The target was small ribosomal subunit protein eS24 from Candidatus Bathyarchaeota archaeon.

Target sequence: MRWLALKINVISNKRNELLKRNEVIFSISHNGSPTPSRIEVRREIARILKVDAERVYIRKIESVTGAAASIGEAHIYDSQDQAEIIEPEHIIRRNTQQNKGG

Starting nanobody, numbered sequentially: QVQLQESGGGLVQAGGSLRLSCAASGSTSVFLGMGWYRQAPGKQRELVAHSFLGGMIVYADSVKGRFTISRDNAKNTVYLQMNSLKPEDTAVYYCNALNFGDDFPLEHYWGQGTQVTVSS

All structures and binding effects here are computed predictions, not measurements.

## Mutant 1: V58A, F100E

The binder's Val58 (CDR2) grazed target Ala67, and its Phe100 (CDR3) lay against target Lys60, Glu62, Ile71 and Gly72. Carrying V58A and F100E, the modelled complex appeared far less stable than the starting design, which remained the reference. No reliable pose emerged. Glutamate may have lost the ring's packing and repelled target Glu62, though V58A could have contributed.

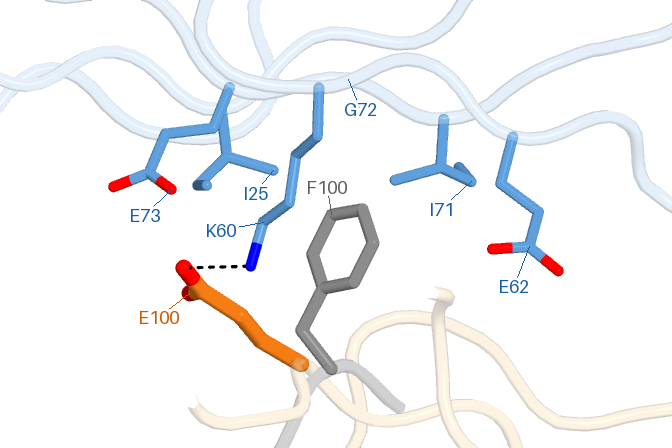
F100E beside target Lys60, Glu62 and Ile71, with the old side chain gray, the new one orange and target residues blue. Each close-up shows one of several predicted models, with close polar atoms joined by dashes; the description keeps to bonds found in a majority of the models.

## Mutant 2: L98I, F104G

In CDR3, Leu98 rested on target Val64 and Phe104 brushed target Lys60. In silico, L98I with F104G raised predicted affinity, and this became the reference. Ile98 reached target Ile71 as well as Val64, while the backbones of binder Gly104 and Gly54 hydrogen-bonded to target Lys60 and Asn9, respectively. Better hydrophobic fit, a more flexible loop or both may have helped.

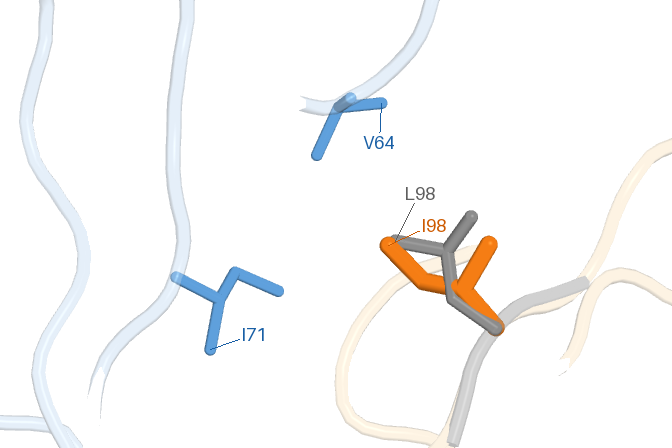
L98I beside target Val64 and Ile71.

## Mutant 3: L53V, F100Y

Binder Leu53 (CDR2) contacted target Ile11, and binder Phe100 covered target Lys60, Ile71 and Gly72. The L53V, F100Y variant showed greatly reduced predicted binding. It could not be placed reliably, so no contacts explained the loss.

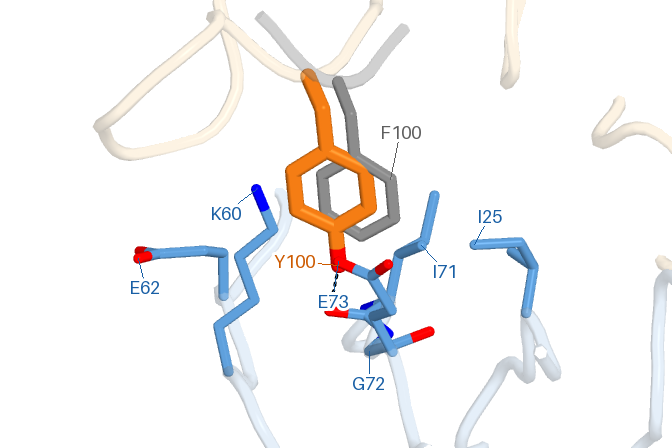
F100Y beside target Lys60, Ile71 and Gly72.

## Mutant 4: L53V, F100Y, H108Y

The same pair was joined by H108Y in CDR3, where histidine skimmed target Val64 and Thr65. With all three, the modelled complex appeared far less stable than the reference. Binder Tyr108 hydrogen-bonded to target Ser63 and Thr65, and binder Val53 kept target Ile11. However, the ring at 100 traded target Ile71 for Glu73, and binder Gly54 lost its bond to target Asn9, perhaps outweighing the gains.

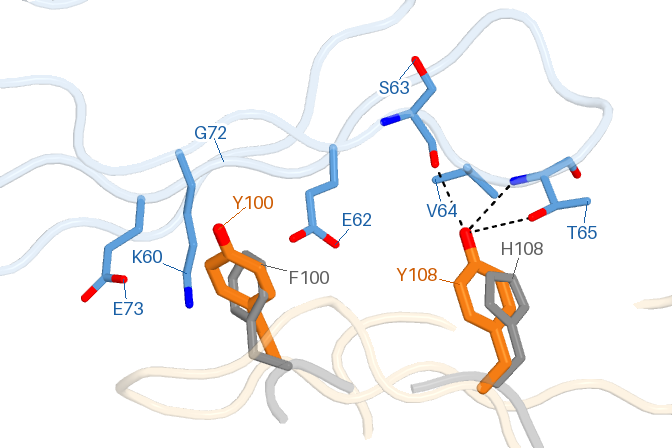
F100Y and H108Y beside target Lys60, Ser63, Thr65 and Glu73.

## Mutant 5: L53V, F100Y, P105G

Here the pair came with P105G, replacing a CDR3 proline that lightly touched target Glu62. The edits were expected to lower affinity sharply. No dependable pose was found, and any added loop freedom evidently did not compensate.

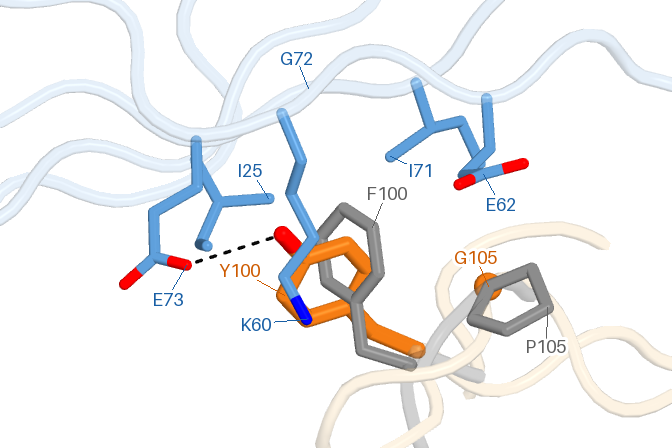
F100Y and P105G beside target Lys60, Glu62 and Ile71.

## Mutant 6: V30G, P105G, H108Y

Binder Val30 (CDR1) had no lasting contact, while Pro105 grazed target Glu62 and His108 grazed target Val64 and Thr65. The V30G, P105G, H108Y variant showed improved predicted binding and became the reference. Tyr108 packed against target Thr65, hydrogen-bonding to its side chain and to the backbones of target Ser63 and Thr65. This plausibly anchored the target loop, though the same bonds had not sufficed in mutant 4.

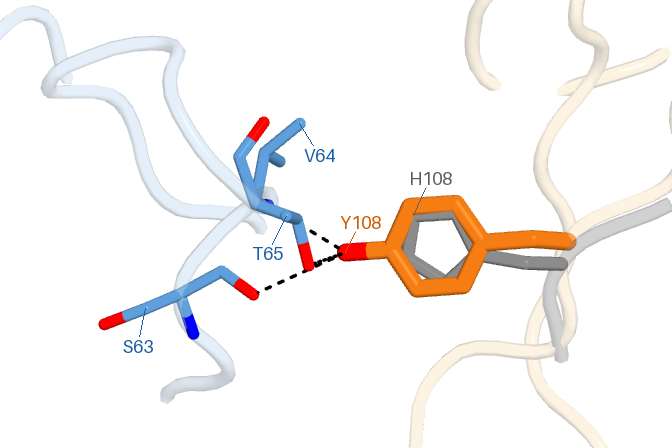
H108Y beside target Ser63, Val64 and Thr65.

## Mutant 7: G54L, G104D, L106K

The backbones of binder Gly54 and Gly104 bonded to target Asn9 and Lys60, and Leu106 (CDR3) lay across target Glu62, Val64 and Ile71. Carrying G54L, G104D and L106K, the modelled complex appeared much less stable, with no trustworthy pose. Crowding at the glycine sites or charge on a hydrophobic patch could have been responsible.

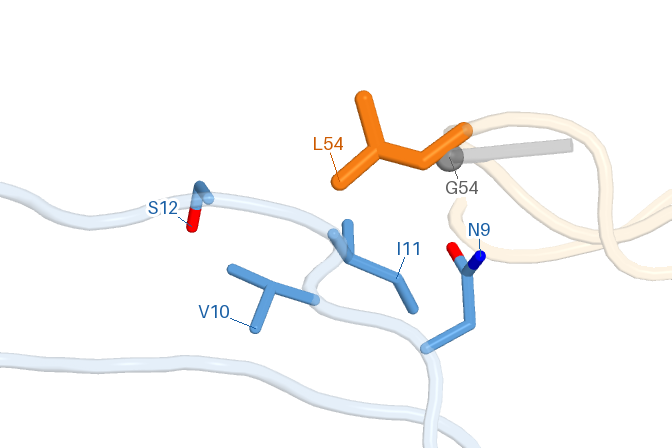
G54L laid onto the reference pose, near target Asn9, Val10 and Ile11.

## Mutant 8: H50W, G104W

His50 (CDR2) made no steady contact, whereas binder Gly104 bonded to target Lys60. In silico, H50W with G104W lowered predicted affinity. Trp50 met target Val64, but binder Ile98 lost that contact and Trp104 held none. One hydrophobic contact seemingly just replaced another, while a hydrogen bond disappeared.

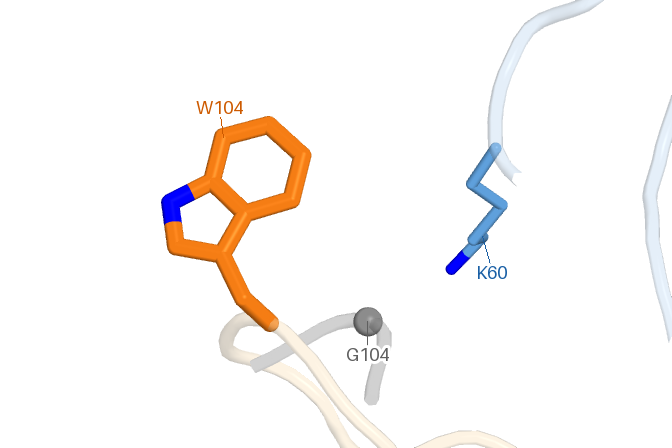
G104W beside target Lys60.

## Mutant 9: G54S, V58E, F100I

In the binder, Gly54 bonded to target Asn9, Val58 skirted target Ser29, Ala67 and Ala69, and Phe100 covered target Ile25, Lys60, Ile71 and Gly72. The G54S, V58E, F100I variant showed much weaker predicted binding. Glu58 gained packing and a bond to the backbone of target Ala68, but Ser54 and Ile100 made only glancing contacts. Binder Phe52 and Met56 also left target Ser27, suggesting a looser fit along the strands.

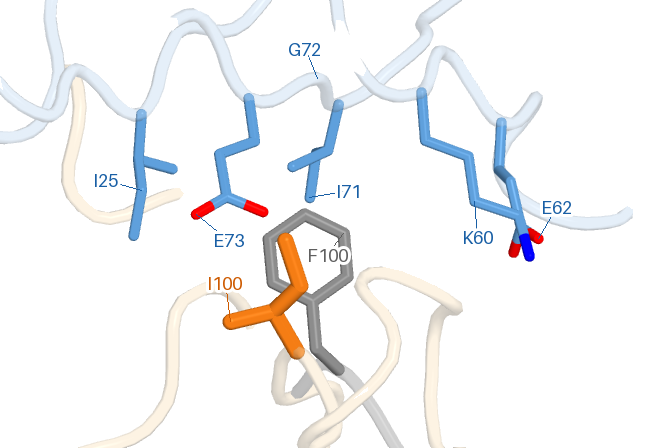
F100I beside target Ile25, Lys60 and Glu73.

## Mutant 10: F52Y, G54T, G104Y

Phe52 (CDR2) nestled among target Ser27, Val64, Ala69 and Ile71, and both binder glycines made backbone hydrogen bonds. With F52Y, G54T and G104Y, the modelled complex appeared far less stable. Its pose was uncertain, but a buried hydroxyl or bulk in place of glycine may have interfered.

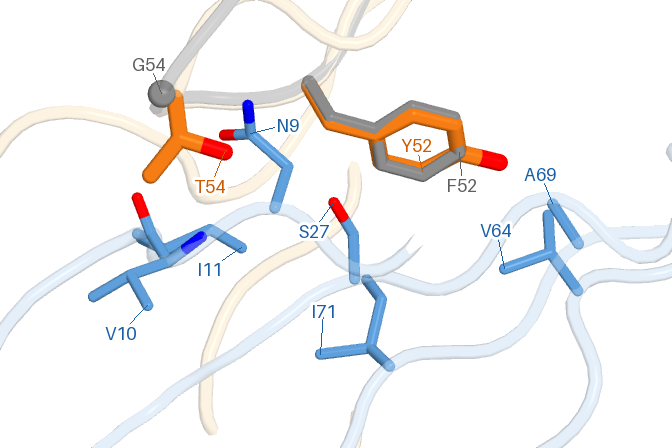
F52Y and G54T laid onto the reference pose, near target Asn9, Val64 and Ile71.

## Mutant 11: G55K, F100I

Gly55 (CDR2) brushed target Asn9, and binder Phe100 sat on the patch around target Ile71. G55K with F100I was expected to cut affinity steeply. The nanobody adopted a different pose, with Lys55 just reaching target Lys60 and Ile100 grazing target Ser27, Ile28 and Ala69. Losing the ring may have removed an anchor, although the lysine could also have driven the shift.

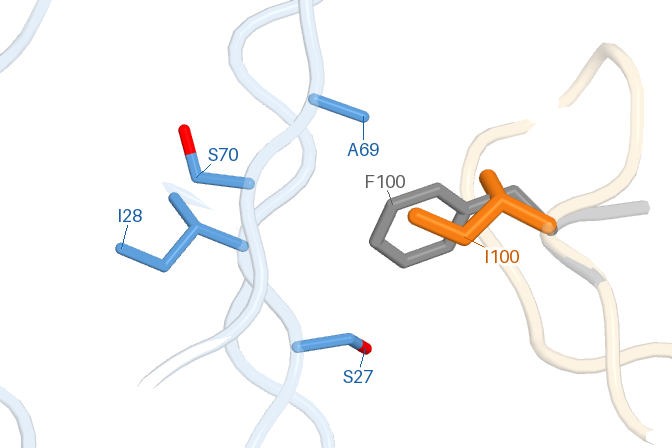
F100I with the old binder laid onto the new pose, near target Ser27, Ile28 and Ala69.

## Mutant 12: L53P, G55Y, Y108S

On the binder, Leu53 met target Ile11, Gly55 bordered target Asn9, and Tyr108 bonded to target Ser63 and Thr65. The L53P, G55Y, Y108S variant showed greatly reduced predicted binding and no settled pose. Serine was probably too short to replace tyrosine, and the other edits may have distorted CDR2.

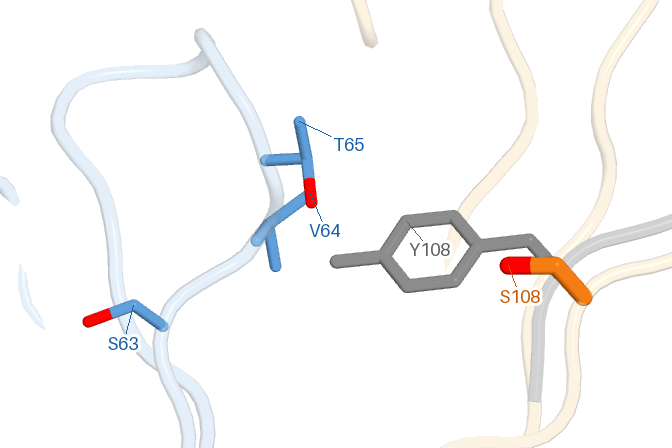
Y108S beside target Ser63, Val64 and Thr65.

## Mutant 13: L53Y, G55D, V58Y

Within CDR2, Leu53 leaned on target Ile11, while Gly55 and Val58 made only faint contacts. Carrying L53Y, G55D and V58Y, the modelled complex appeared much less stable. It had no reliable arrangement, possibly because two rings and a charge overfilled this edge of the interface.

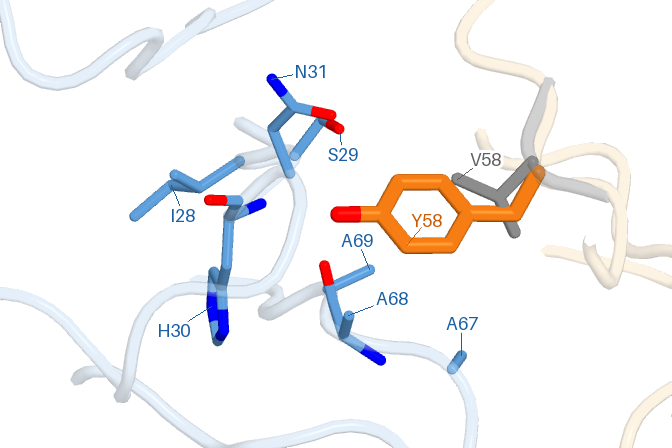
V58Y laid onto the reference pose, near target Ser29, Ala67 and Ala69.

## Mutant 14: G33S, L53V, F100Y

G33S changed a CDR1 residue with no steady contact, while L53V and F100Y again altered the side chains on target Ile11 and around target Ile71. In silico, the trio raised predicted affinity and became the reference. Val53 kept target Ile11 and added a backbone bond to target Asn9, Tyr100 covered target Ile25, Lys60 and Glu73, and binder Leu32 gained target Ile11.

Ser33 made no lasting contact. The contrast with mutants 3 to 5 suggested that the pair depended on loop shape, set by Ser33, the edits inherited from mutant 6, or both.

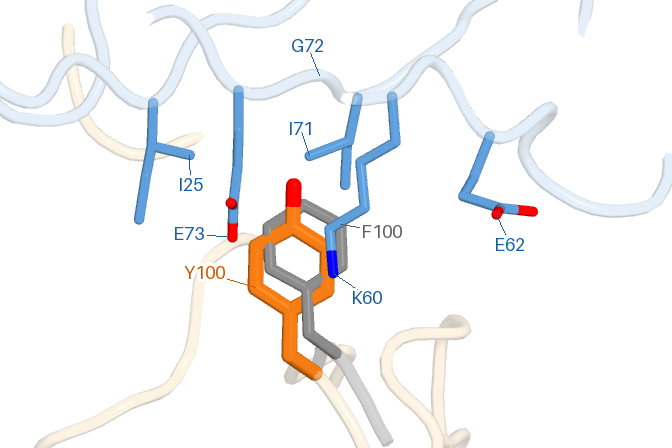
F100Y beside target Ile25, Lys60 and Glu73.

## Mutant 15: F52E, G55P, Y100L

In the binder, Phe52 covered the patch around target Val64, Gly55 grazed target Asn9, and Tyr100 met target Ile25, Lys60 and Glu73. The F52E, G55P, Y100L variant showed far weaker predicted binding, without a credible pose. Removing two rings and putting charge against nonpolar residues were likely causes.

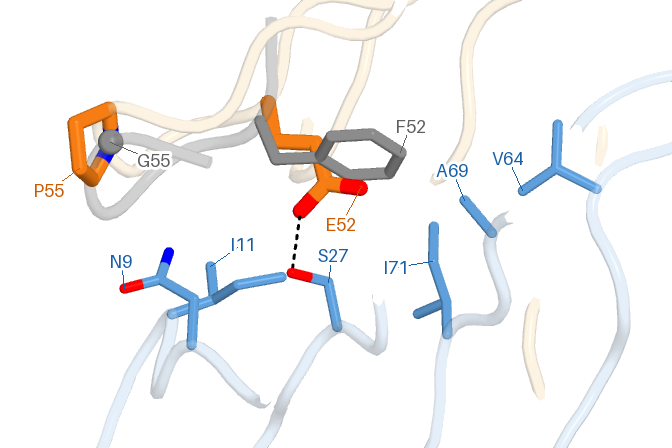
F52E and G55P beside target Asn9, Val64 and Ile71.

## Mutant 16: G54S, G104Q, G105R

Of these binder glycines, Gly54 now only brushed target Asn9 and Val10, Gly104 bonded to target Lys60, and Gly105 skimmed target Glu62. With G54S, G104Q and G105R, the modelled complex appeared far less stable. New contacts included hydrogen bonds from binder Ser54 and Leu106 to target Ser27 and Glu62. Yet Gln104 and Arg105 hardly engaged, and the backbone bonds to target Lys60 and Asn9 vanished, suggesting that the loops had shifted.

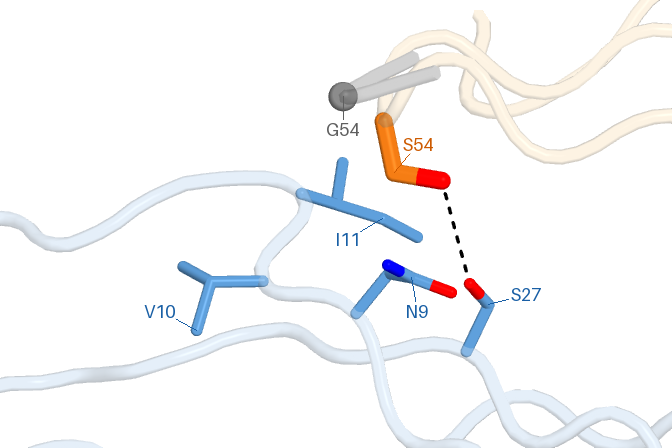
G54S beside target Asn9, Ile11 and Ser27.

## Mutant 17: V58T, Y100W

Binder Val58 grazed target Ser29 and Ala69, and binder Tyr100 rested on target Ile25, Lys60 and Glu73. V58T with Y100W was expected to leave affinity about the same, so the reference stayed. Thr58 bonded to the backbone of target Ala67, and Trp100 spread over target Ile25, Lys60, Glu62, Ile71 and Gly72. This surface apparently had room for a larger ring.

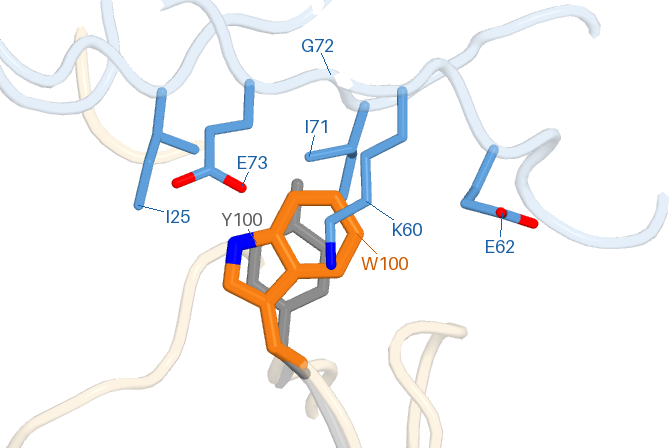
Y100W beside target Ile25, Lys60 and Ile71.

## Mutant 18: V58W, G104E, Y108V

Binder Val58 scarcely met the target, while binder Gly104 and Tyr108 bonded to target Lys60 and Thr65. The V58W, G104E, Y108V variant showed sharply reduced predicted binding and could not be placed with confidence. Valine lacks tyrosine's hydroxyl, and any attraction between glutamate and target Lys60 seemed insufficient.

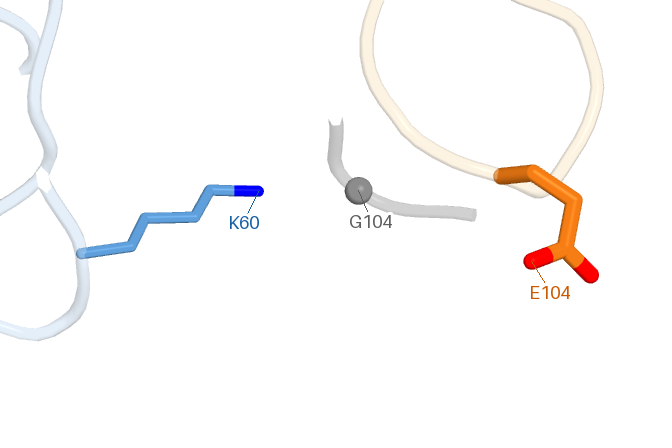
G104E laid onto the reference pose, near target Lys60.

## Mutant 19: G55L, I98W, Y108T

On the binder, Gly55 bordered target Asn9, Ile98 pressed on target Val64, and Tyr108 held target Thr65. Carrying G55L, I98W and Y108T, the modelled complex appeared far less stable. No convincing pose formed, perhaps because tryptophan crowded the site and threonine lacked tyrosine's reach.

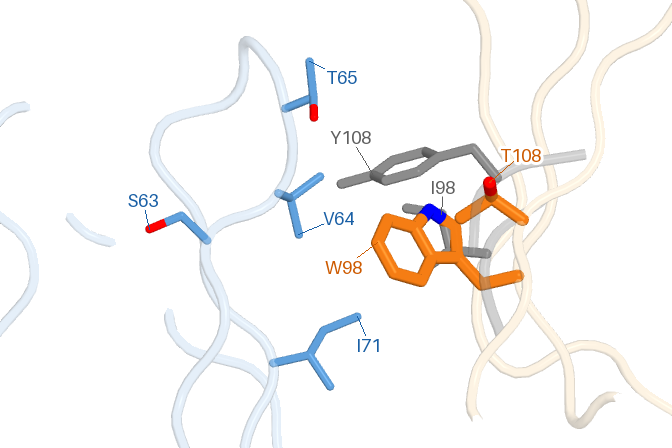
I98W and Y108T laid onto the reference pose, near target Val64, Thr65 and Ile71.

## The resulting design

Mutant 14 was the best overall, with predicted binding far better than the start. It carried V30G, G33S, L53V, L98I, F100Y, F104G, P105G and H108Y.

Final sequence: QVQLQESGGGLVQAGGSLRLSCAASGSTSGFLSMGWYRQAPGKQRELVAHSFVGGMIVYADSVKGRFTISRDNAKNTVYLQMNSLKPEDTAVYYCNAINYGDDGGLEYYWGQGTQVTVSS

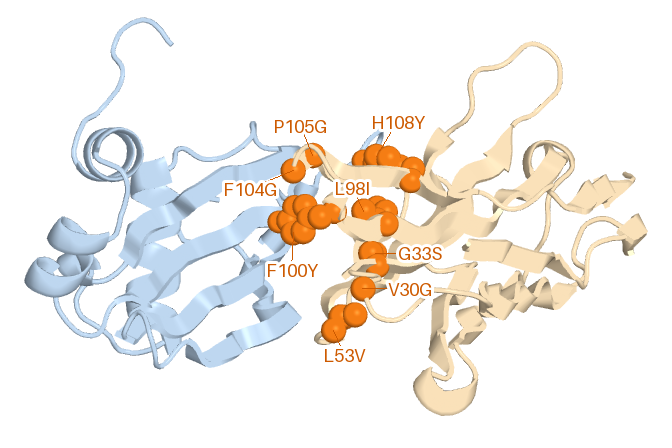
The whole final complex, with the target pale blue, the binder pale orange and side chains that differ from the start as orange spheres.

## What the target wanted

The predictions favored nonpolar cover for target Ile11, Ile25, Val64 and Ile71, supplied by binder Leu32, Phe52, Val53, Ile98 and Leu106, with binder Met56 along target Ser27 to Ser29. Binder position 100 suited an aromatic ring, although tyrosine's value depended on the other edits present.

Hydrogen bonds bordered this core. Binder Tyr108 and framework Tyr37 held target Thr65, and the backbones of binder Val53 and Gly104 engaged target Asn9 and Lys60. Glycine was favored at binder positions 54, 55, 104 and 105.

No edit was tested alone, so these preferences are inferences. The predictions disfavored mutants that replaced those glycines, removed the ring at 100, shortened Tyr108, or put charge at binder positions 52 or 106. New contacts gained at the cost of the existing backbone bonds generally did not pay.